Substitutions in an antibody Fv against an archaeal Trm112p-like protein

The target was a Trm112p-like protein from Archaea, possibly a single domain of it. Its site combined a hydrophobic patch, formed by loops and short helices, with a charged and polar rim.

Target sequence: MNKKMMNILACPIDKHFPLEIFESKMKDDVVVEGALYCTDCSRFYPIIEEIPIMLPDELRDKKQDIDFLNNNQEKLPEKIIKQASPWHL

Starting Fv: VH: QVQLVESGGGVVQPGRSLRLSCAASGFTFSDYRMHWVRQAPGKGLEWVAIIKLSEDNKYYADSVKGRFTISRDNSKNTLHLQMNSLRAEDTAIYYCARPVYPVFFIRKKEDMAVWGQGTTVTVSS VL: QSVLTQPPSVSEAPRQRVTISCSGSSSKIRRNLLNWYQQFPGKAPKLLIYYARDRPSGVSDRFSGSKSGTSASLAISGLQSEDEAYYYCAAPTSNFRSVVFGGGTKLTVL

All structures, and every verdict on whether binding rose, fell or held, were computed rather than measured. Numbering runs sequentially along each chain. Binder residues carry VH or VL, and residues without a chain label belong to the target.

In the starting model, CDR-H3 lay across target Met5, Ile8, Leu9 and the loop around Met54. CDR-H2 faced the acidic pair Glu49 and Glu50, while VL covered Ile53, Leu55 and Leu59. Each mutant was built on the best design so far, called the working design.

1. Computed for VL p.Arg30Ile: essentially unaltered binding to the target. This CDR-L1 arginine had hydrogen-bonded to Gln64 and rested against it, whereas isoleucine only grazed it. CDR-H3 also traded a backbone bond to Met54 for extra packing. The rim hydrogen bond seemed dispensable, and the starting Fv remained the working design.

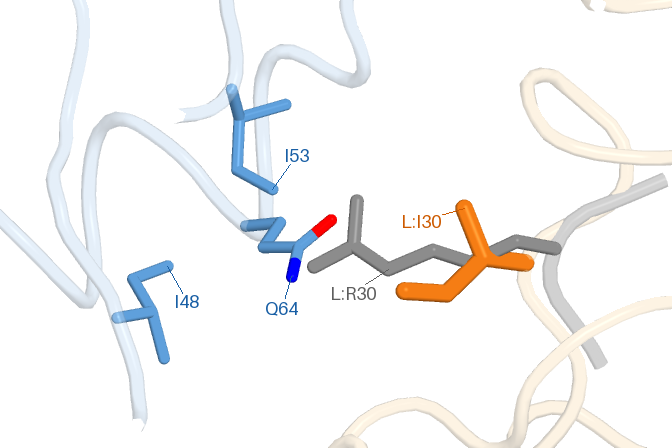
VL p.Arg30Ile, with the old side chain in gray, the new one in orange, and target Ile48, Ile53 and Gln64 in blue. Only one of the repeated predictions is pictured each time, with dashes for its possible hydrogen bonds; the text follows the consensus of the predictions, so the two can differ.

2. Applied to this binder, VL p.Phe96Glu was predicted to be detrimental to binding. The CDR-L3 ring had touched both Ile51 and Ile53, but glutamate reached only Ile53. Placing a carboxylate against hydrocarbon probably cost more than a new hydrogen bond from VH Tyr59 to Glu49 could repay. The substitution was dropped.

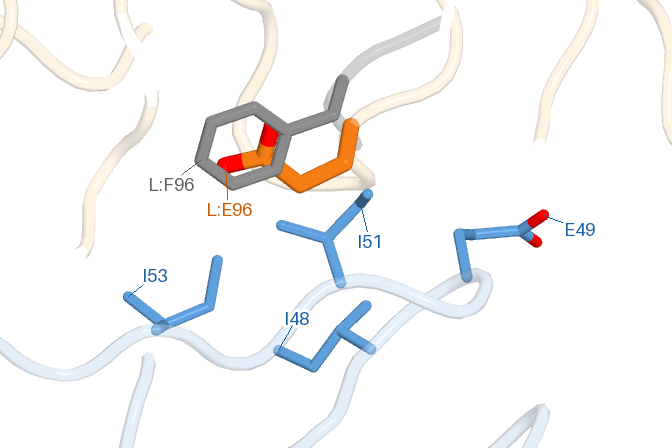
VL p.Phe96Glu beside target Ile48, Glu49, Ile51 and Ile53.

3. Once VH p.Phe105Leu and VH p.Arg107Asp were made, the binder was expected to grip the target more tightly than the working design did. Within CDR-H3, the leucine settled against Ile8, where phenylalanine had made no lasting contact, and the aspartate gave up arginine's contact with Ile8. VH Phe104 switched its backbone hydrogen bond from Met54 to Ala10, suggesting that the loop had found a better seat. This mutant alone could not separate the two effects, and both substitutions were carried forward.

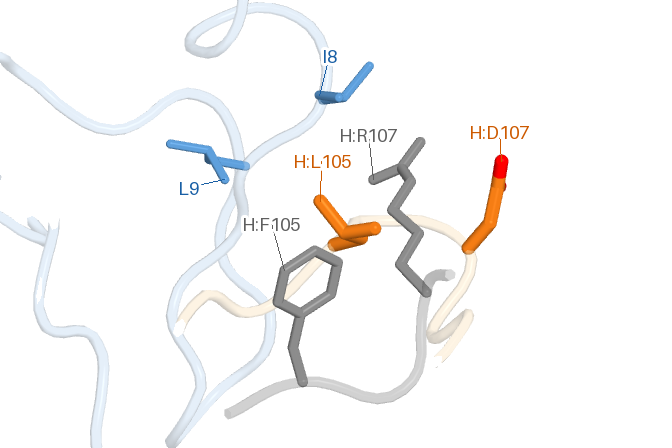
VH p.Phe105Leu and VH p.Arg107Asp near target Ile8 and Leu9, with the old binder laid onto the new pose.

4. The VH p.Lys108Tyr mutant was expected to bind far less tightly than the working design. The CDR-H3 lysine had lain against Lys15, so removing a like charge might have looked attractive. However, the mutant could not be placed reliably on the target, leaving no contacts to explain the loss. Lysine stayed.

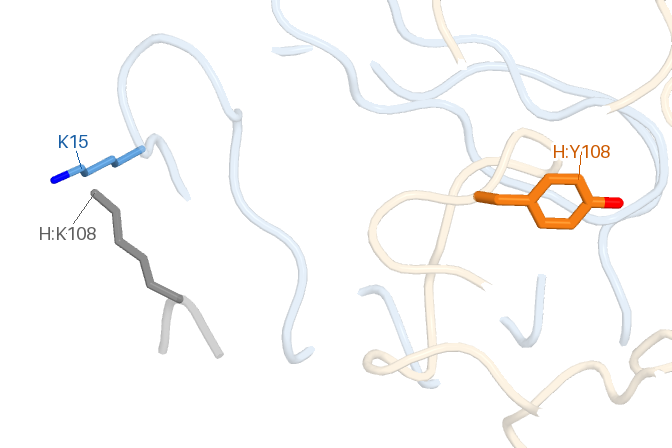
VH p.Lys108Tyr near target Lys15, with the mutant laid onto the earlier design's pose.

5. VL p.Leu33Phe with VL p.Asp54Ala, compared with the working design, was predicted to reduce affinity sharply. In CDR-L1, phenylalanine kept leucine's contact with Leu55 and added Ile53. In CDR-L2, alanine lost aspartate's faint touch on Leu59, and VL Tyr51 also came off Leu59. The larger ring may have crowded this patch, or the aspartate may have supported its loop. Neither substitution was kept.

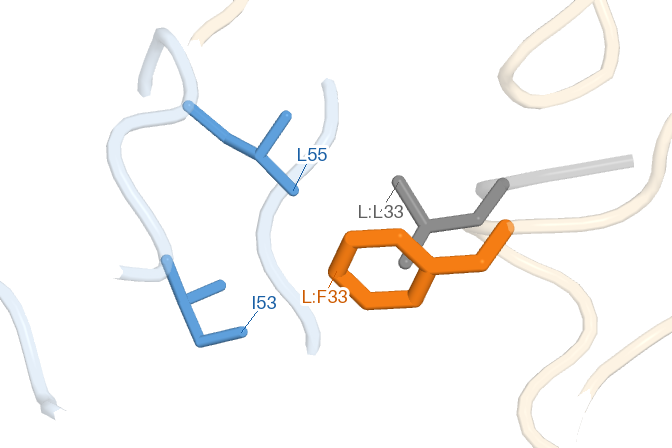
VL p.Leu33Phe beside target Ile53 and Leu55.

6. Computed for VL p.Arg30Ser: binding about level with the working design. The short serine lost arginine's hydrogen bond and packing with Gln64 and found no other partner. As with isoleucine, little seemed to depend on that contact, perhaps because water serves a rim glutamine equally well. Arginine was retained.

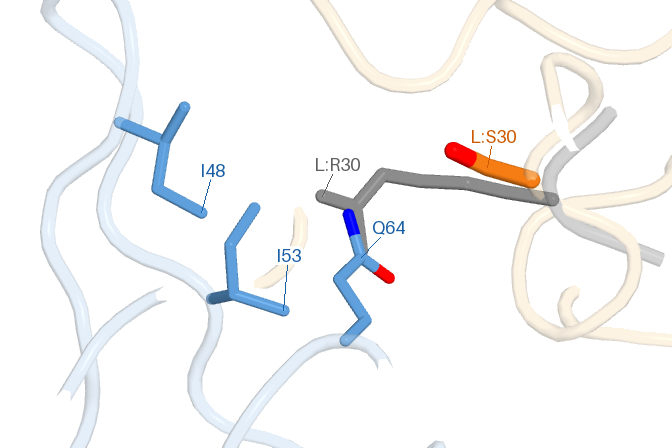
VL p.Arg30Ser with target Ile48, Ile53 and Gln64.

7. Applied together, VH p.Ser54Phe and VH p.Pro102Asp were predicted to be highly detrimental to binding. The CDR-H2 serine had hydrogen-bonded to Glu50, and the CDR-H3 proline had touched Ile51 while pairing its backbone with Met54. No trustworthy binding arrangement emerged for the mutant. Losing the hydroxyl beside Glu50 or bringing a charge into the hydrophobic centre could each have been responsible, and both substitutions were discarded.

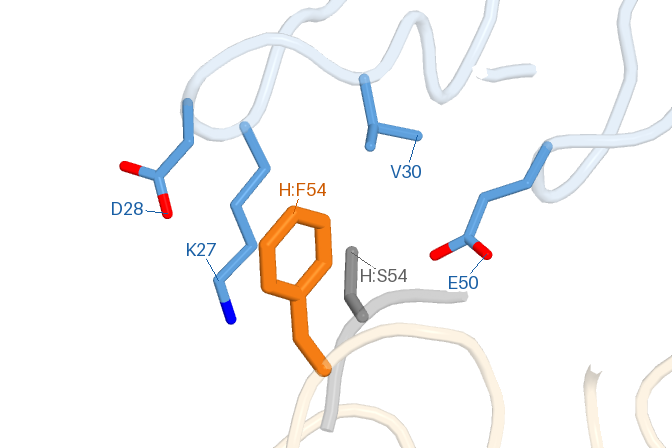
VH p.Ser54Phe with target Lys27, Asp28, Val30 and Glu50.

8. The VH p.Lys52Arg mutant was expected to bind more tightly than the working design. Arginine preserved this CDR-H2 position's salt bridge and packing with Glu49, though not lysine's bond to the Glu49 backbone. Nearby, VH Tyr59 gained a hydrogen bond to Glu49, and several VL contacts rearranged. The broad guanidinium group plausibly suited this acidic loop better, and the substitution joined the working design.

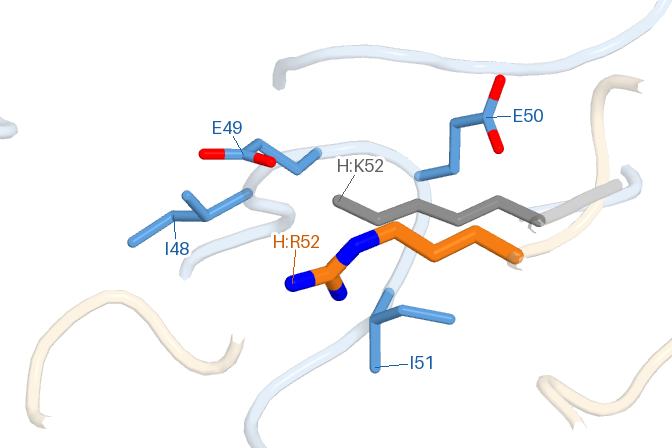
VH p.Lys52Arg beside target Ile48, Glu49, Glu50 and Ile51.

9. VH p.Leu105Phe, compared with the working design, was predicted to preserve affinity. The restored phenylalanine reached Met5 and Leu9 as well as leucine's partner Ile8, with no evident benefit. This reversal suggested that the gain in mutant 3 owed more to VH p.Arg107Asp, although the background had since changed. Leucine stayed.

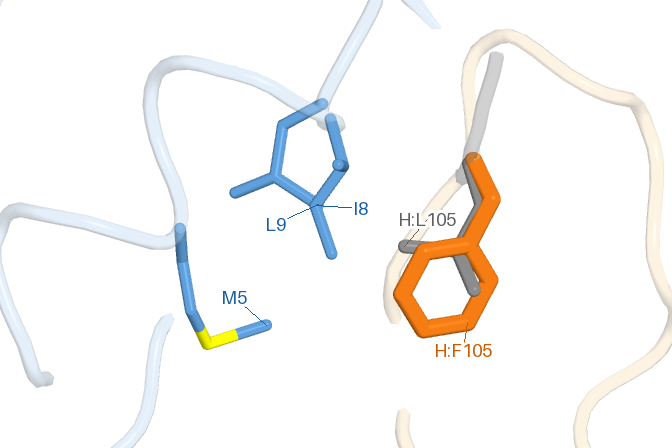
VH p.Leu105Phe beside target Met5, Ile8 and Leu9.

10. Computed for VH p.Asn57Ile: tighter binding to the target. The CDR-H2 asparagine had hydrogen-bonded to Glu50 and the Glu49 backbone, whereas isoleucine simply lay against both residues. VH Tyr59 also closed onto Glu49, and VH Arg52 moved its packing from Glu49 to Ile51. Glutamate has a hydrocarbon stem, and covering it may have been worth more than polar bonds that compete with water. The substitution was carried forward.

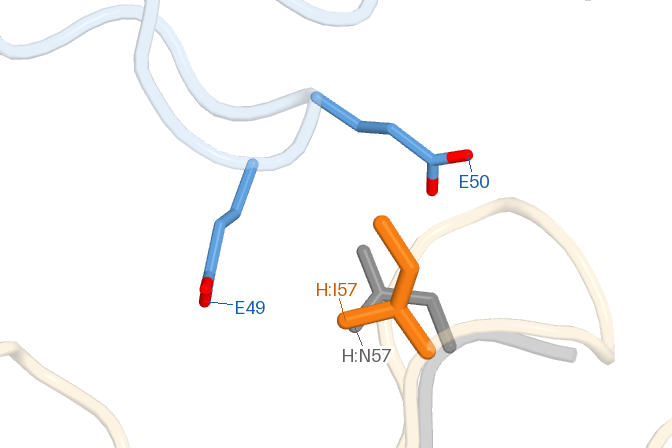
VH p.Asn57Ile beside target Glu49 and Glu50.

11. Applied to this binder, VH p.Ile57Phe with VH p.Lys108Phe was predicted to be detrimental to binding. VH Phe57 kept both glutamate contacts and added Val32, but VH Tyr59 no longer leaned on Glu49. VH Phe108 lost lysine's contact with Lys15. The earlier tyrosine result cast suspicion on an aromatic ring at VH 108, without clearing the other substitution. Both were dropped.

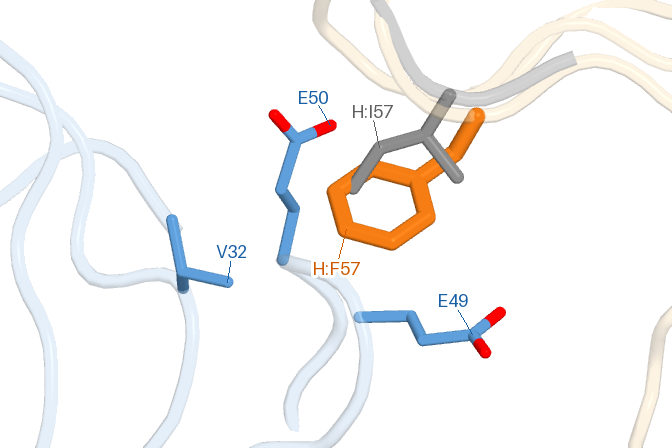
VH p.Ile57Phe with target Val32, Glu49 and Glu50.

12. Once VH p.Leu105Phe was made again, now alongside VH Ile57, the binder was expected to grip about as tightly as the working design did. Phenylalanine kept Ile8 and added Leu9. Either hydrophobic side chain apparently sufficed here, so the working design was unchanged.

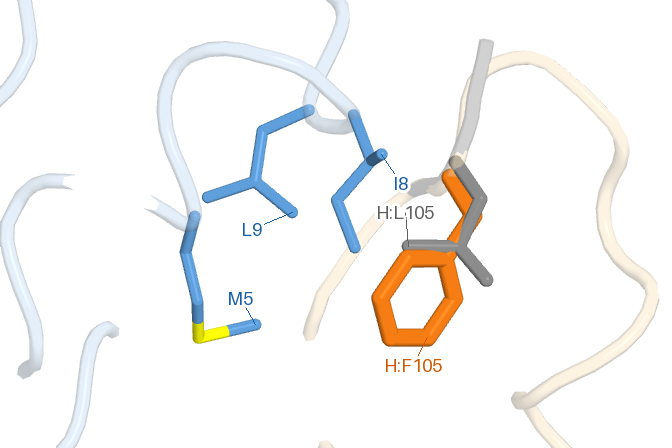
VH p.Leu105Phe with target Met5, Ile8 and Leu9.

13. The mutant combining VH p.Leu53Gln and VH p.Phe104Met was expected to bind about as well as the working design. In CDR-H2, glutamine gave up leucine's packing with Met1, Glu50 and Ile51, but kept the main-chain bond to Glu50 and added a bond to that residue's backbone. In CDR-H3, methionine held on to Ala10 and Pro12 while exchanging Lys15 for Cys11. The preserved backbone bonds may have explained the tolerance. Neither substitution was adopted.

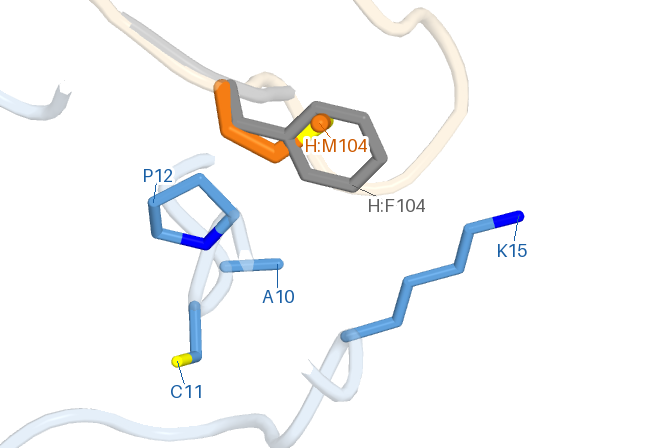
VH p.Phe104Met beside target Ala10, Cys11, Pro12 and Lys15.

14. VH p.Phe104Met alone, compared with the working design, was predicted to preserve affinity. Methionine again covered Ala10, Cys11 and Pro12 with the backbone bond to Ala10 intact, so an aromatic ring seemed unnecessary. By inference, VH p.Leu53Gln had been roughly neutral too. Phenylalanine was retained.

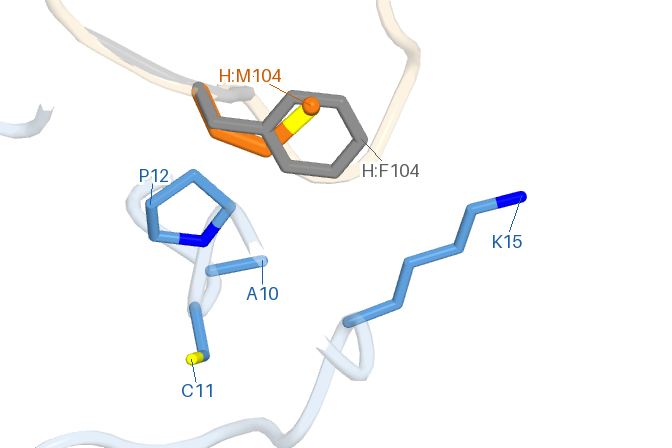
VH p.Phe104Met with target Ala10, Cys11, Pro12 and Lys15.

15. Computed for VH p.Phe104Met with VH p.Leu105Phe: essentially unaltered binding. Methionine repeated its exchange of Lys15 for Cys11, and phenylalanine spread from Ile8 onto Met5 and Leu9. Two individually neutral hydrophobic swaps thus showed no sign of helping each other, and they were not kept.

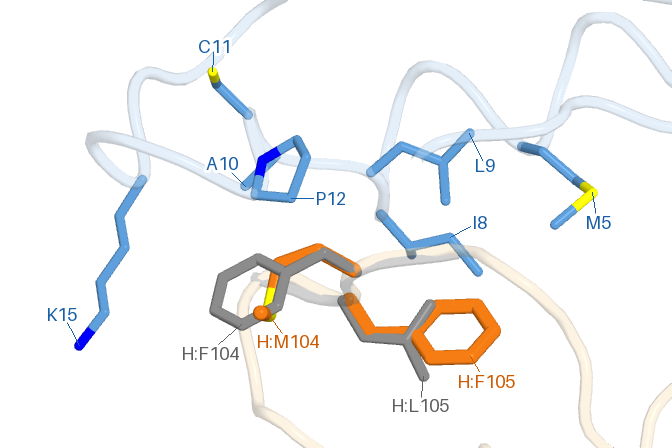
VH p.Phe104Met and VH p.Leu105Phe with target Met5, Ile8 through Pro12, and Lys15.

16. Applied together, VH p.Pro102Leu and VL p.Arg30Gln were predicted to be neutral for binding. Leucine lost proline's contact with Leu55 but kept Ile53 and the backbone bond to Met54. Glutamine only brushed Asp61 and Gln64, giving up arginine's hydrogen bonds to Gln64 and the Leu59 backbone, while VL Asn95 picked up Gln64. The proline ring therefore seemed replaceable by another nonpolar side chain. The working design stood.

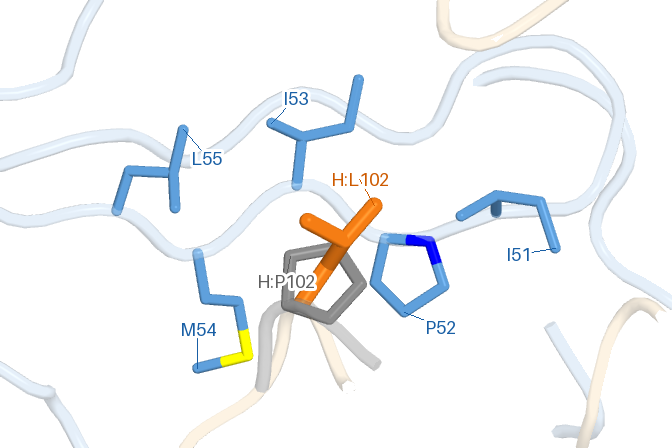
VH p.Pro102Leu beside target Ile51, Pro52, Ile53, Met54 and Leu55.

17. Once VL p.Tyr51Gly was made, the binder was expected to grip far more loosely than the working design did. The CDR-L2 tyrosine had covered Leu55 and Leu59, and glycine reached neither. The Fv shifted on the target, rearranging the CDR-H3 contacts. The ring probably both shielded these leucines and steadied the binder's orientation, and it was retained.

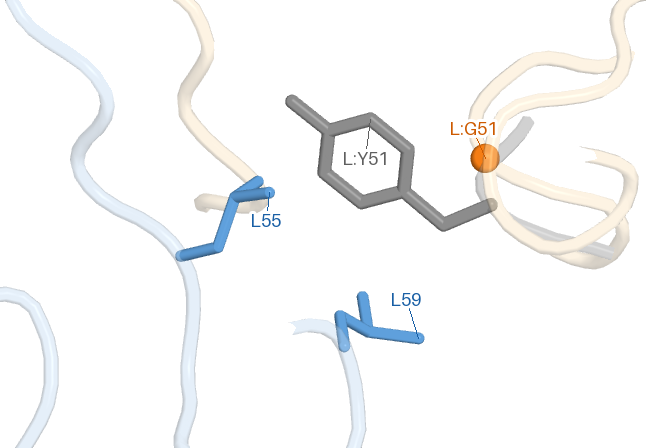
VL p.Tyr51Gly with target Leu55 and Leu59.

The best design overall was mutant 10, predicted to bind far better than the start, with a confidently modelled interface. It carried p.Lys52Arg, p.Asn57Ile, p.Phe105Leu and p.Arg107Asp, all in VH.

Final Fv: VH: QVQLVESGGGVVQPGRSLRLSCAASGFTFSDYRMHWVRQAPGKGLEWVAIIRLSEDIKYYADSVKGRFTISRDNSKNTLHLQMNSLRAEDTAIYYCARPVYPVFLIDKKEDMAVWGQGTTVTVSS VL: QSVLTQPPSVSEAPRQRVTISCSGSSSKIRRNLLNWYQQFPGKAPKLLIYYARDRPSGVSDRFSGSKSGTSASLAISGLQSEDEAYYYCAAPTSNFRSVVFGGGTKLTVL

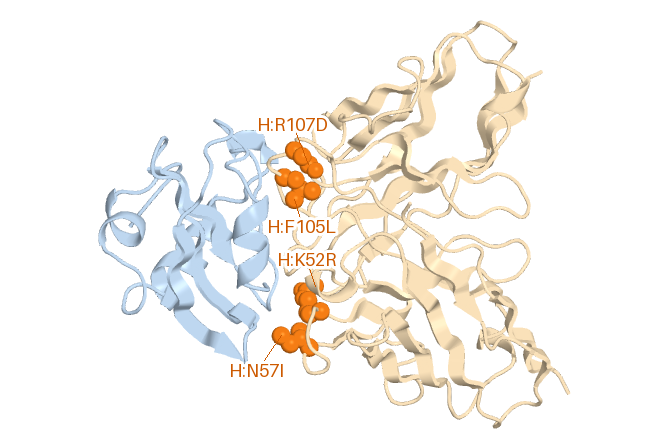
The whole final complex, with the target in pale blue, the binder in pale orange, and side chains that differ from the start as orange spheres.

The predictions favored a hydrophobic CDR-H3 anchored through its backbone, with VH Pro102, VH Phe104 and VH Ile106 bonding to target Met54, Ala10 and Ile8, respectively. Nonpolar alternatives were tolerated at VH 102, 104 and 105, but extra contacts there brought no predicted gain. Aspartate appeared preferable to arginine at VH 107, despite making no lasting contact itself. At target Glu49 and Glu50, the models favored arginine at VH 52 for charge pairing and isoleucine at VH 57 for packing, with VH Ser54 and VH Tyr59 supplying hydrogen bonds.

In VL, the predictions favored keeping the rings of VL Tyr51 over target Leu55 and Leu59 and of VL Phe96 against Ile53, whereas VL 30 accepted varied side chains. They argued against stripping the side chain from VL 51, putting an acid at VL 96, or replacing VH Lys108 with an aromatic residue. They also disfavored VL p.Leu33Phe with VL p.Asp54Ala, and VH p.Ser54Phe with VH p.Pro102Asp, though these were tested only as pairs.